Q: The target is the ribosomal silencing factor RsfS from Chloroflexota: MHTCAGPWQRPTRAGARACTRRTDLDTTERARRIADILTDKLAEDIMVLDLRGTTIVADYFVICSGTSERQLKALVDALMEQMDAEKMPALRVEGSPESGWILVDFGGVIVHIFSPERRAYYRLEQLWSGAKVVVRIA

The starting nanobody is: EVQLVESGGGVVQPGGSLRLSCAASGFTDSIYLMAWYRQAAGIERELIASINNDGSTYYVDSVKGRFTISRDNSENTMYLQMNSLRAEDTGLYYCARLNPMRPSRDYWGQGTLVTVSS

The predicted pose of the binder on its target:
Amino acid sequence: MHTCAGPWQRPTRAGARACTRRTDLDTTERARRIADILTDKLAEDIMVLDLRGTTIVADYFVICSGTSERQLKALVDALMEQMDAEKMPALRVEGSPESGWILVDFGGVIVHIFSPERRAYYRLEQLWSGAKVVVRIA
Amino acid sequence: EVQLVESGGGVVQPGGSLRLSCAASGFTDSIYLMAWYRQAAGIERELIASINNDGSTYYVDSVKGRFTISRDNSENTMYLQMNSLRAEDTGLYYCARLNPMRPSRDYWGQGTLVTVSS
């Protein structure tokens, strides 16, 4: 039974991290979990960018490609379903499979699912000079 | 109403220089980046250079060292200084304002033509 549908809340700054059953992993662990889901669903060219210290828009971008509108939709659906089951539901989704760019916002981790053409057009992974690529899965 | 207006295109000899300007008006968003794209005949637009809010810049390899992107926040204007121009730099140059948090919110100018020829 999944009941974590409440409004998004900012992470607390309390120091109590141990043992609590917080359903929100820190953003690093969320980014890893997201990359694993995308790998299992055969997304292509998965890249995790660590943006901490370079911009305030997010802690991480997770960027990947799907080769068809059906695969883009399947990736989005699988990601949202599995993350919701783990009590980390998406805060919002924008874009569409038809446009070739879908954004899924998990708080400090922003997932970008692209067609290959739109990915090459925008080149988001190259726009922050200080960002570190911490995962690359071809 | 939001606008991006490019200027500064023209005809120039190989090895010459041009400075493009992009004046932005009417925008209220705080998360964006500004970029220059180039479109040669028969090819989809391609990114050339970008600058984000903190002033950090990116250049594709083909223009690195020759082109410099900059901005003047007091006039809400972005510039592209193009030096050592080559024939392959010929094309229609577009100013873009992109929001990586909003896929449907990219804005484009009308483009300014740069022709590099003798």

A: All structures and outcomes here are computed predictions, not measurements, and real binding may differ.

Q: Numbering each chain sequentially, the binder's Leu33 in CDR1 rests against target Leu127 and Trp128, and its Pro100 in CDR3 against target Phe61 and Trp128. What is the predicted effect of L33A+P100L on binding?

A: Negative, so the starting nanobody remains the working design. The variant has no reliable placement on the target. Shrinking one hydrophobic side chain and removing a rigid proline may spoil the fit around target Trp128, but neither mutation can be singled out.

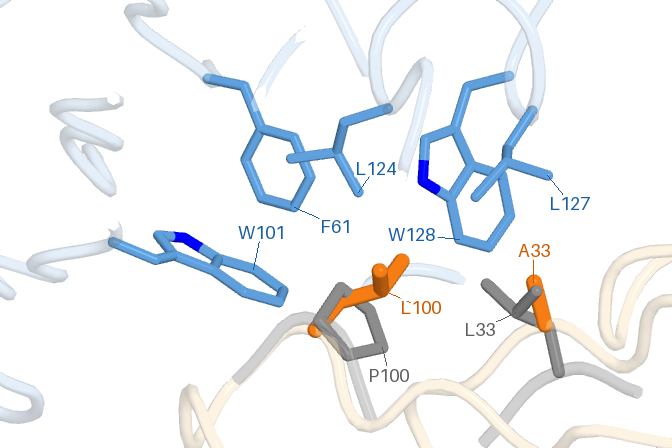
L33A+P100L near target Phe61, Leu127 and Trp128, with old side chains in gray, new ones in orange and target residues in blue. Throughout, dashed lines are the polar contacts of just the one model drawn; the text follows the consensus of the predictions, so the two can differ.

Q: The binder's Tyr58 in CDR2 lies against target Gln126 and hydrogen-bonds to it. Is Y58K predicted to bind tighter, looser or the same?

A: Looser, so it is dropped. Its position on the target is uncertain, but a flexible, charged lysine probably cannot replace the broad face of the ring.

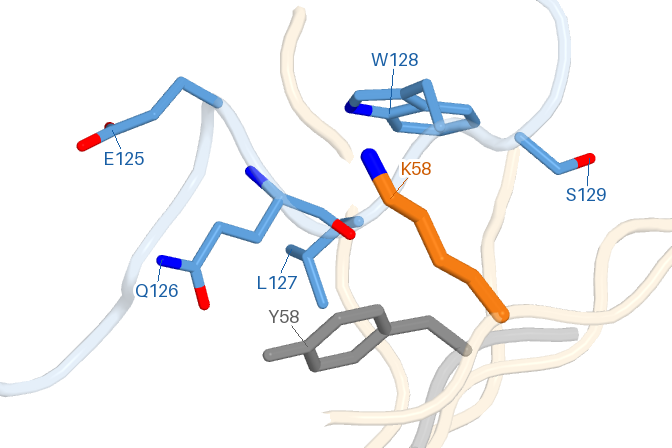
Y58K beside target Glu125, Gln126 and Leu127.

Q: In CDR3, Pro103 nestles against target Glu94, Trp101 and Leu103, while the binder's Asp106 hydrogen-bonds to target Tyr122. Which should bind more strongly, P103F+D106L or the working design?

A: The working design is predicted to, and it stays. The variant yields no dependable complex. Leucine cannot make aspartate's hydrogen bond, and phenylalanine may crowd the proline's site; either could be responsible.

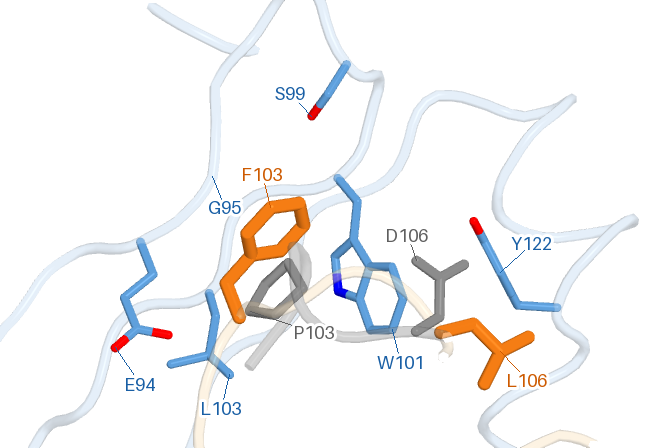
P103F+D106L with target Glu94, Trp101, Leu103 and Tyr122.

Q: Met101 in CDR3 touches target Val57, Phe61 and Ile110, and its backbone hydrogen-bonds to target Arg92. What is the expected outcome of Y58V+M101D, which also removes the ring beside target Gln126?

A: Probably greatly diminished binding, and neither mutation is kept. The new contacts cannot be trusted. Burying a charge in a hydrophobic patch is usually costly, though losing the tyrosine may contribute too.

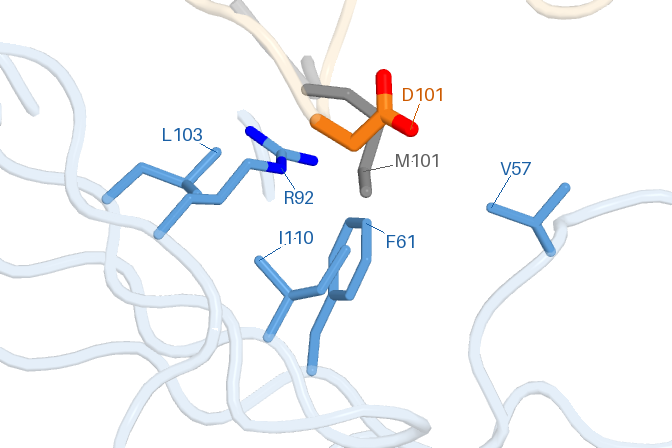
M101D among target Val57, Phe61, Arg92 and Ile110.

Q: Y58S+P103F replaces the tyrosine on target Gln126 and the proline on target Glu94, Trp101 and Leu103. Is it a predicted improvement?

A: No, a large regression, and it is discarded. No clear binding arrangement emerges. Serine may be too short and phenylalanine too bulky, but both designs containing P103F carry another mutation, so its own cost is unknown.

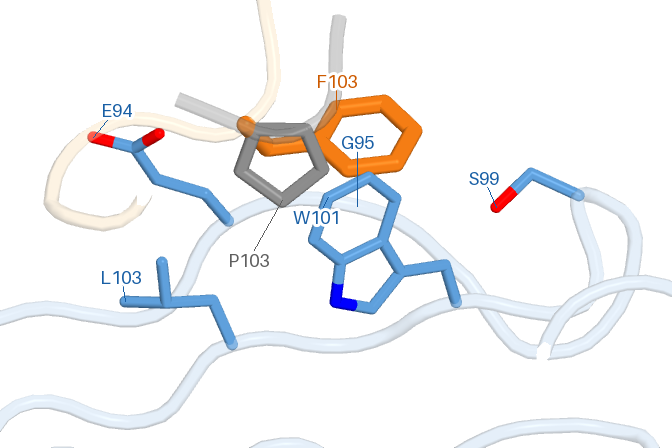
P103F near target Glu94, Trp101 and Leu103.

Q: D54N+P103L changes that same proline along with Asp54 in CDR2, which only grazes target Thr54. What is the modelled effect on binding?

A: Negative, so the working design stands. The binder's Asn54 meets target Thr55, and the new leucine keeps the proline's partners while adding a backbone hydrogen bond to target Glu94. The binder's Pro100 gains a backbone hydrogen bond to target His112, and its Met101 reaches target Ala58. These added contacts do not explain the decline.

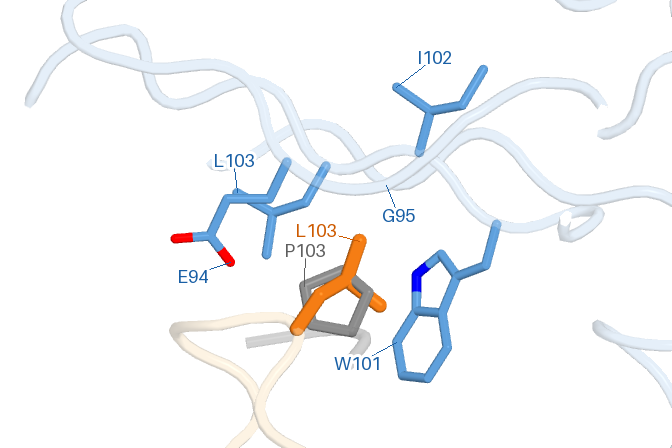
P103L with target Glu94, Trp101 and Leu103.

Q: M101Y alone puts a ring where methionine meets target Val57, Phe61 and Ile110. What is the verdict: tighter, looser or the same?

A: Much looser in the prediction, so methionine stays. The variant finds no convincing fit. This hydrophobic patch seems to suit a slender, flexible chain better than a rigid ring with a polar tip.

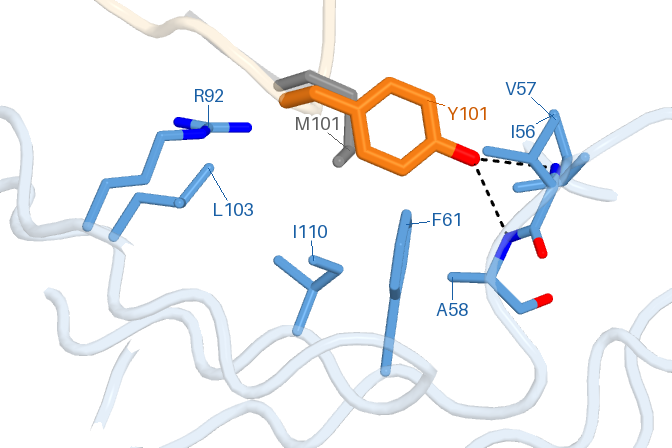
M101Y among target Val57, Phe61, Arg92 and Ile110.

Q: Ser56 in CDR2 just brushes target Ser129, and Ser104 in CDR3 has no consistent target contact. How does S56G+S104G rank against the working design?

A: The variant is predicted to bind far more strongly and becomes the working design. Neither glycine adds a contact, but the binder's Asn52 now hydrogen-bonds to the backbone of target Leu127, and its Tyr58 leans on target Arg123. Glycine permits backbone shapes that serine disfavors, which may let the loops settle more comfortably. Either mutation, or both, could account for the gain.

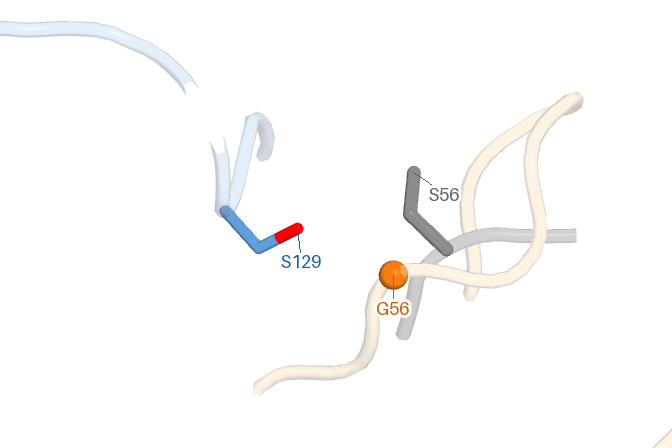
S56G beside target Ser129.

Q: The binder's Asp106 now both touches target Tyr122 and hydrogen-bonds to it. What outcome is expected from D106F?

A: Probably diminished binding, so it is set aside. Phenylalanine still contacts target Tyr122, without the hydrogen bond. In the framework, Leu47 gains contact with target Leu127, but the binder's Tyr37 and Glu44 lose their packing against target Tyr121, and Glu44 loses its salt bridge to target Arg118. The larger ring may shift how the nanobody sits.

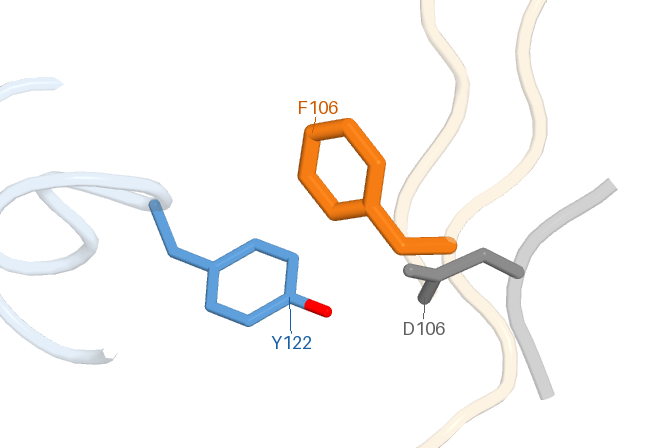
D106F beside target Tyr122.

Q: P103G+D106S shrinks the proline on target Glu94, Trp101 and Leu103 and the aspartate bonded to target Tyr122. Does predicted binding improve?

A: No, it regresses, and neither mutation is kept. Glycine makes a backbone hydrogen bond to target Glu94 but gives up the proline's packing, and serine hardly reaches target Tyr122. The binder's Pro100 leaves target Trp128, although its Ile31 picks up that contact and its Asn52 gains contacts with target Gln126 and Leu127. The smaller residues probably leave CDR3 less well anchored.

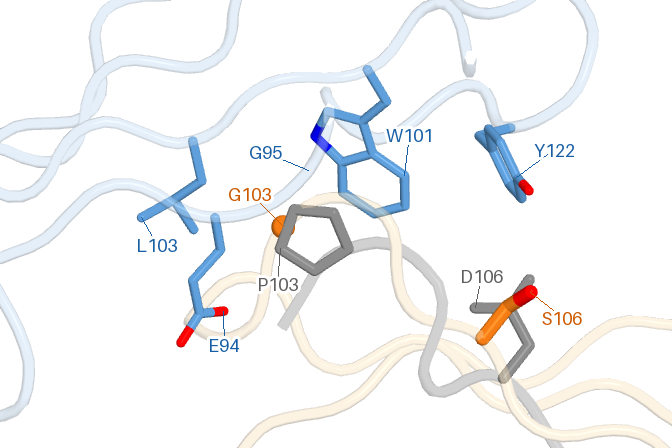
P103G+D106S with target Glu94, Trp101, Leu103 and Tyr122.

Q: Next to Met101, which covers target Val57, Phe61 and Ile110, the binder's Arg102 forms a salt bridge with target Glu94, close to the like-charged target Arg92. What is the predicted effect of M101Y+R102T?

A: Strongly negative, so both are dropped. Tyrosine retains the backbone bond to target Arg92 and contact with Ile110, but misses Val57 and Phe61. Threonine only skims target Glu94 and Leu103. New contacts from binder Asn52 to target Trp128 and binder Asp54 to target Thr55 do not compensate. M101Y also fares badly alone, so the cost of losing the salt bridge is unclear.

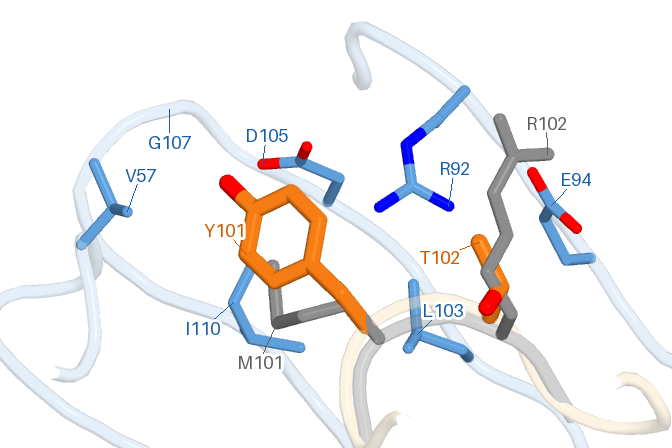
M101Y+R102T near target Val57, Arg92, Glu94 and Ile110.

Q: The binder's Tyr58 now spans target Arg123 and Gln126. Is Y58H expected to be tighter, looser or the same?

A: Looser, so tyrosine remains. Histidine still meets target Gln126 but no longer Arg123. Together with Y58K, this suggests that the site favors a large aromatic side chain.

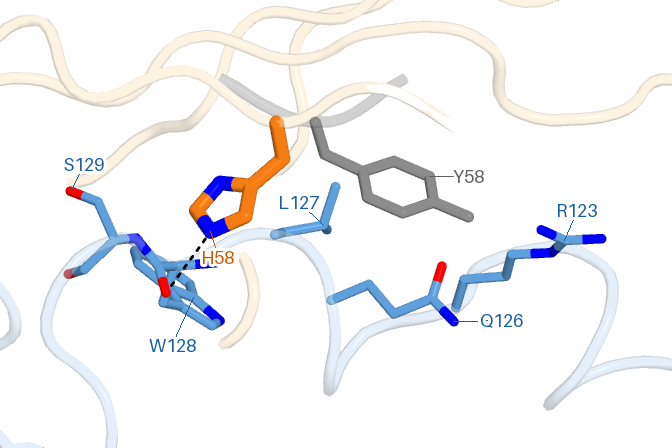
Y58H with target Arg123, Gln126 and Leu127.

Q: Asn99 in CDR3 makes only glancing contact with target Trp101. Which is predicted to bind more strongly, N99F or the working design?

A: Neither; they look equivalent, and asparagine stays. Phenylalanine is just as peripheral, which probably explains the tolerance. Elsewhere, binder Asp54 gains contact with target Thr55, while binder Arg102 loses its packing against target Glu94.

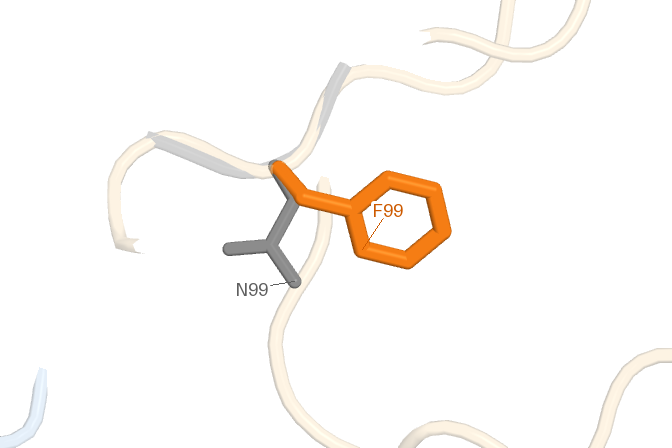
N99F, with no target residue close enough to be drawn.

Q: In the working design, the binder's Leu33 rests against just target Leu127. What is the expected outcome of L33W?

A: Probably improved binding, and it joins the two glycines in the working design. Tryptophan reaches target Trp101, Tyr122 and Leu124 as well as Leu127, which the binder's Ser50 now also touches. The broad indole ring appears to fill a hydrophobic hollow that leucine leaves partly empty.

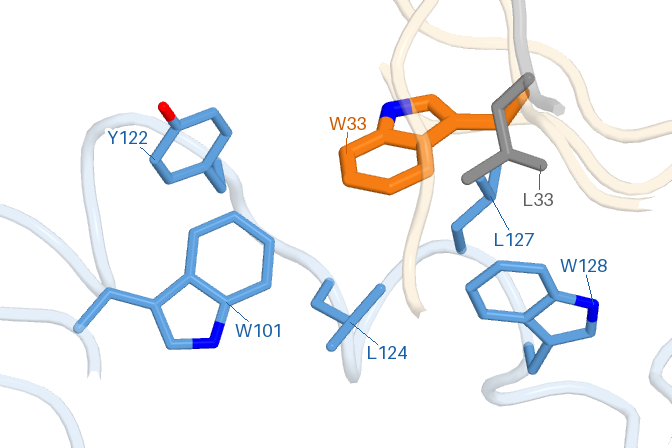
L33W among target Trp101, Tyr122, Leu124, Leu127 and Trp128.

Q: D106I replaces the aspartate that lies against target Tyr122 and hydrogen-bonds to it. Is that an improvement in modelled binding?

A: No, a large regression, so aspartate is retained. Isoleucine scarcely meets target Tyr122. Packing is also lost between binder Trp33 and target Leu124, binder Ser50 and target Leu127, and binder Arg102 and target Glu94. As with D106F, the losses spread, suggesting that the hydrogen bond helps align the wider interface.

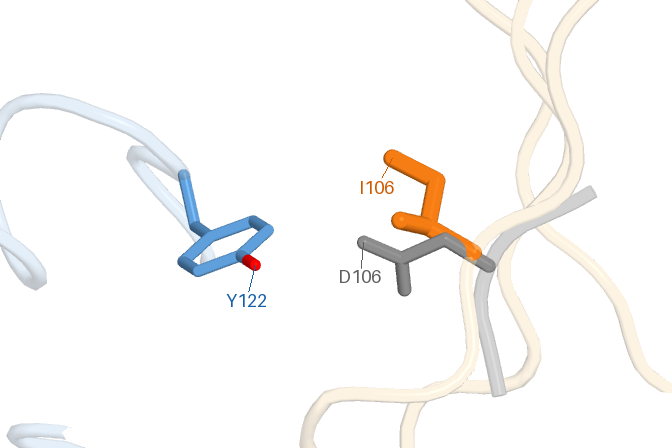
D106I beside target Tyr122.

Q: P103V changes only the proline against target Glu94, Trp101 and Leu103. What is its predicted effect?

A: Neutral, so proline stays. Valine keeps those partners, touches target Gly95 and, having the backbone NH that proline lacks, hydrogen-bonds to target Glu94. The backbone of binder Pro100 also bonds to target His112, and binder Met101 reaches target Ala58. Compact valine seems to fit, with the gains perhaps offset by lost rigidity.

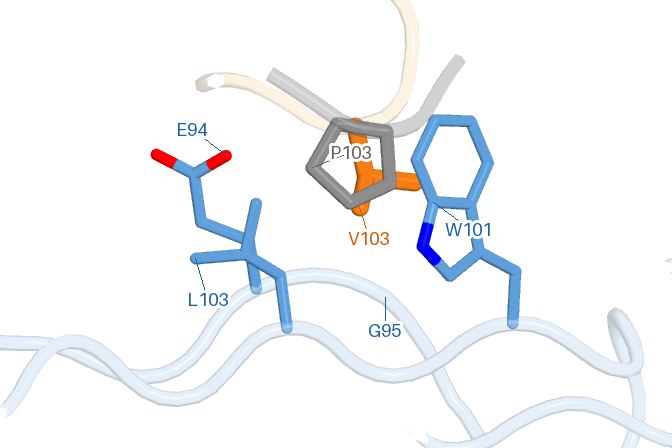
P103V with target Glu94, Gly95, Trp101 and Leu103.

Q: Asn53 in CDR2 sits against target Thr55. What is the verdict on N53R: tighter, looser or the same?

A: Tighter, by prediction, and it enters the working design. Arginine touches the same target Thr55 and forms no salt bridge, while the binder's Tyr58 loses a hydrogen bond to target Arg123. The contacts do not account for this gain.

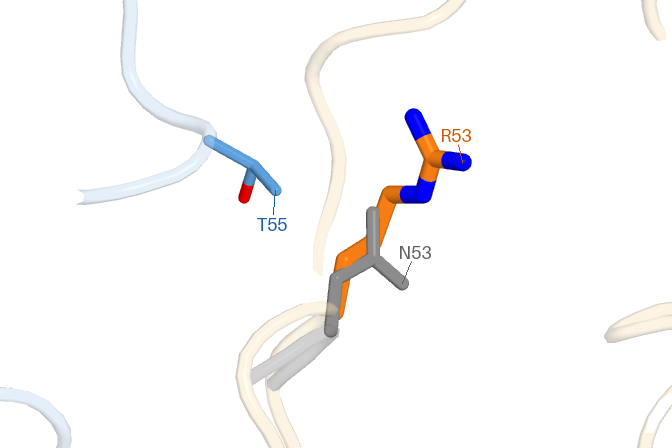
N53R beside target Thr55.

Q: Which design is best overall?

A: L33W+N53R+S56G+S104G, which has a confidently modelled interface and is predicted to bind far better than the start: EVQLVESGGGVVQPGGSLRLSCAASGFTDSIYWMAWYRQAAGIERELIASINRDGGTYYVDSVKGRFTISRDNSENTMYLQMNSLRAEDTGLYYCARLNPMRPGRDYWGQGTLVTVSS

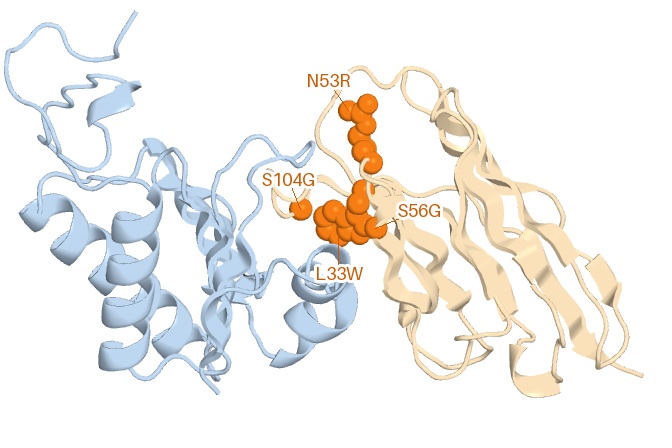
The final complex, with the target in pale blue, the binder in pale orange and side chains that differ from the start as orange spheres.

Q: What does this target want from a binder?

A: The predictions favor a closely fitted hydrophobic center. That means tryptophan at binder position 33, against target Trp101, Tyr122, Leu124, Leu127 and Trp128, and flexible methionine at binder position 101, against target Phe61 and Ile110. Binder position 103 suits a compact proline or valine. The binder's Pro100 covers target Phe61 and Trp128, though it is never changed alone.

Around that center, they favor binder Tyr58 lying across target Arg123, Gln126 and Leu127, and binder Asp106 hydrogen-bonding to target Tyr122. The paired glycines at binder positions 56 and 104 help, possibly through loop shape, as does arginine at 53, for unclear reasons. The best design also keeps salt bridges from binder Glu44 to target Arg118 and binder Arg102 to target Glu94, plus framework contacts with target Tyr121, although no mutation isolates their worth.

On the binder, the predictions argue against tyrosine at 101, lysine or histidine at 58, and hydrophobic replacements at 106. A charge at 101, alanine at 33, and glycine or bulky residues at 103 also look risky, though that evidence comes only from paired mutations.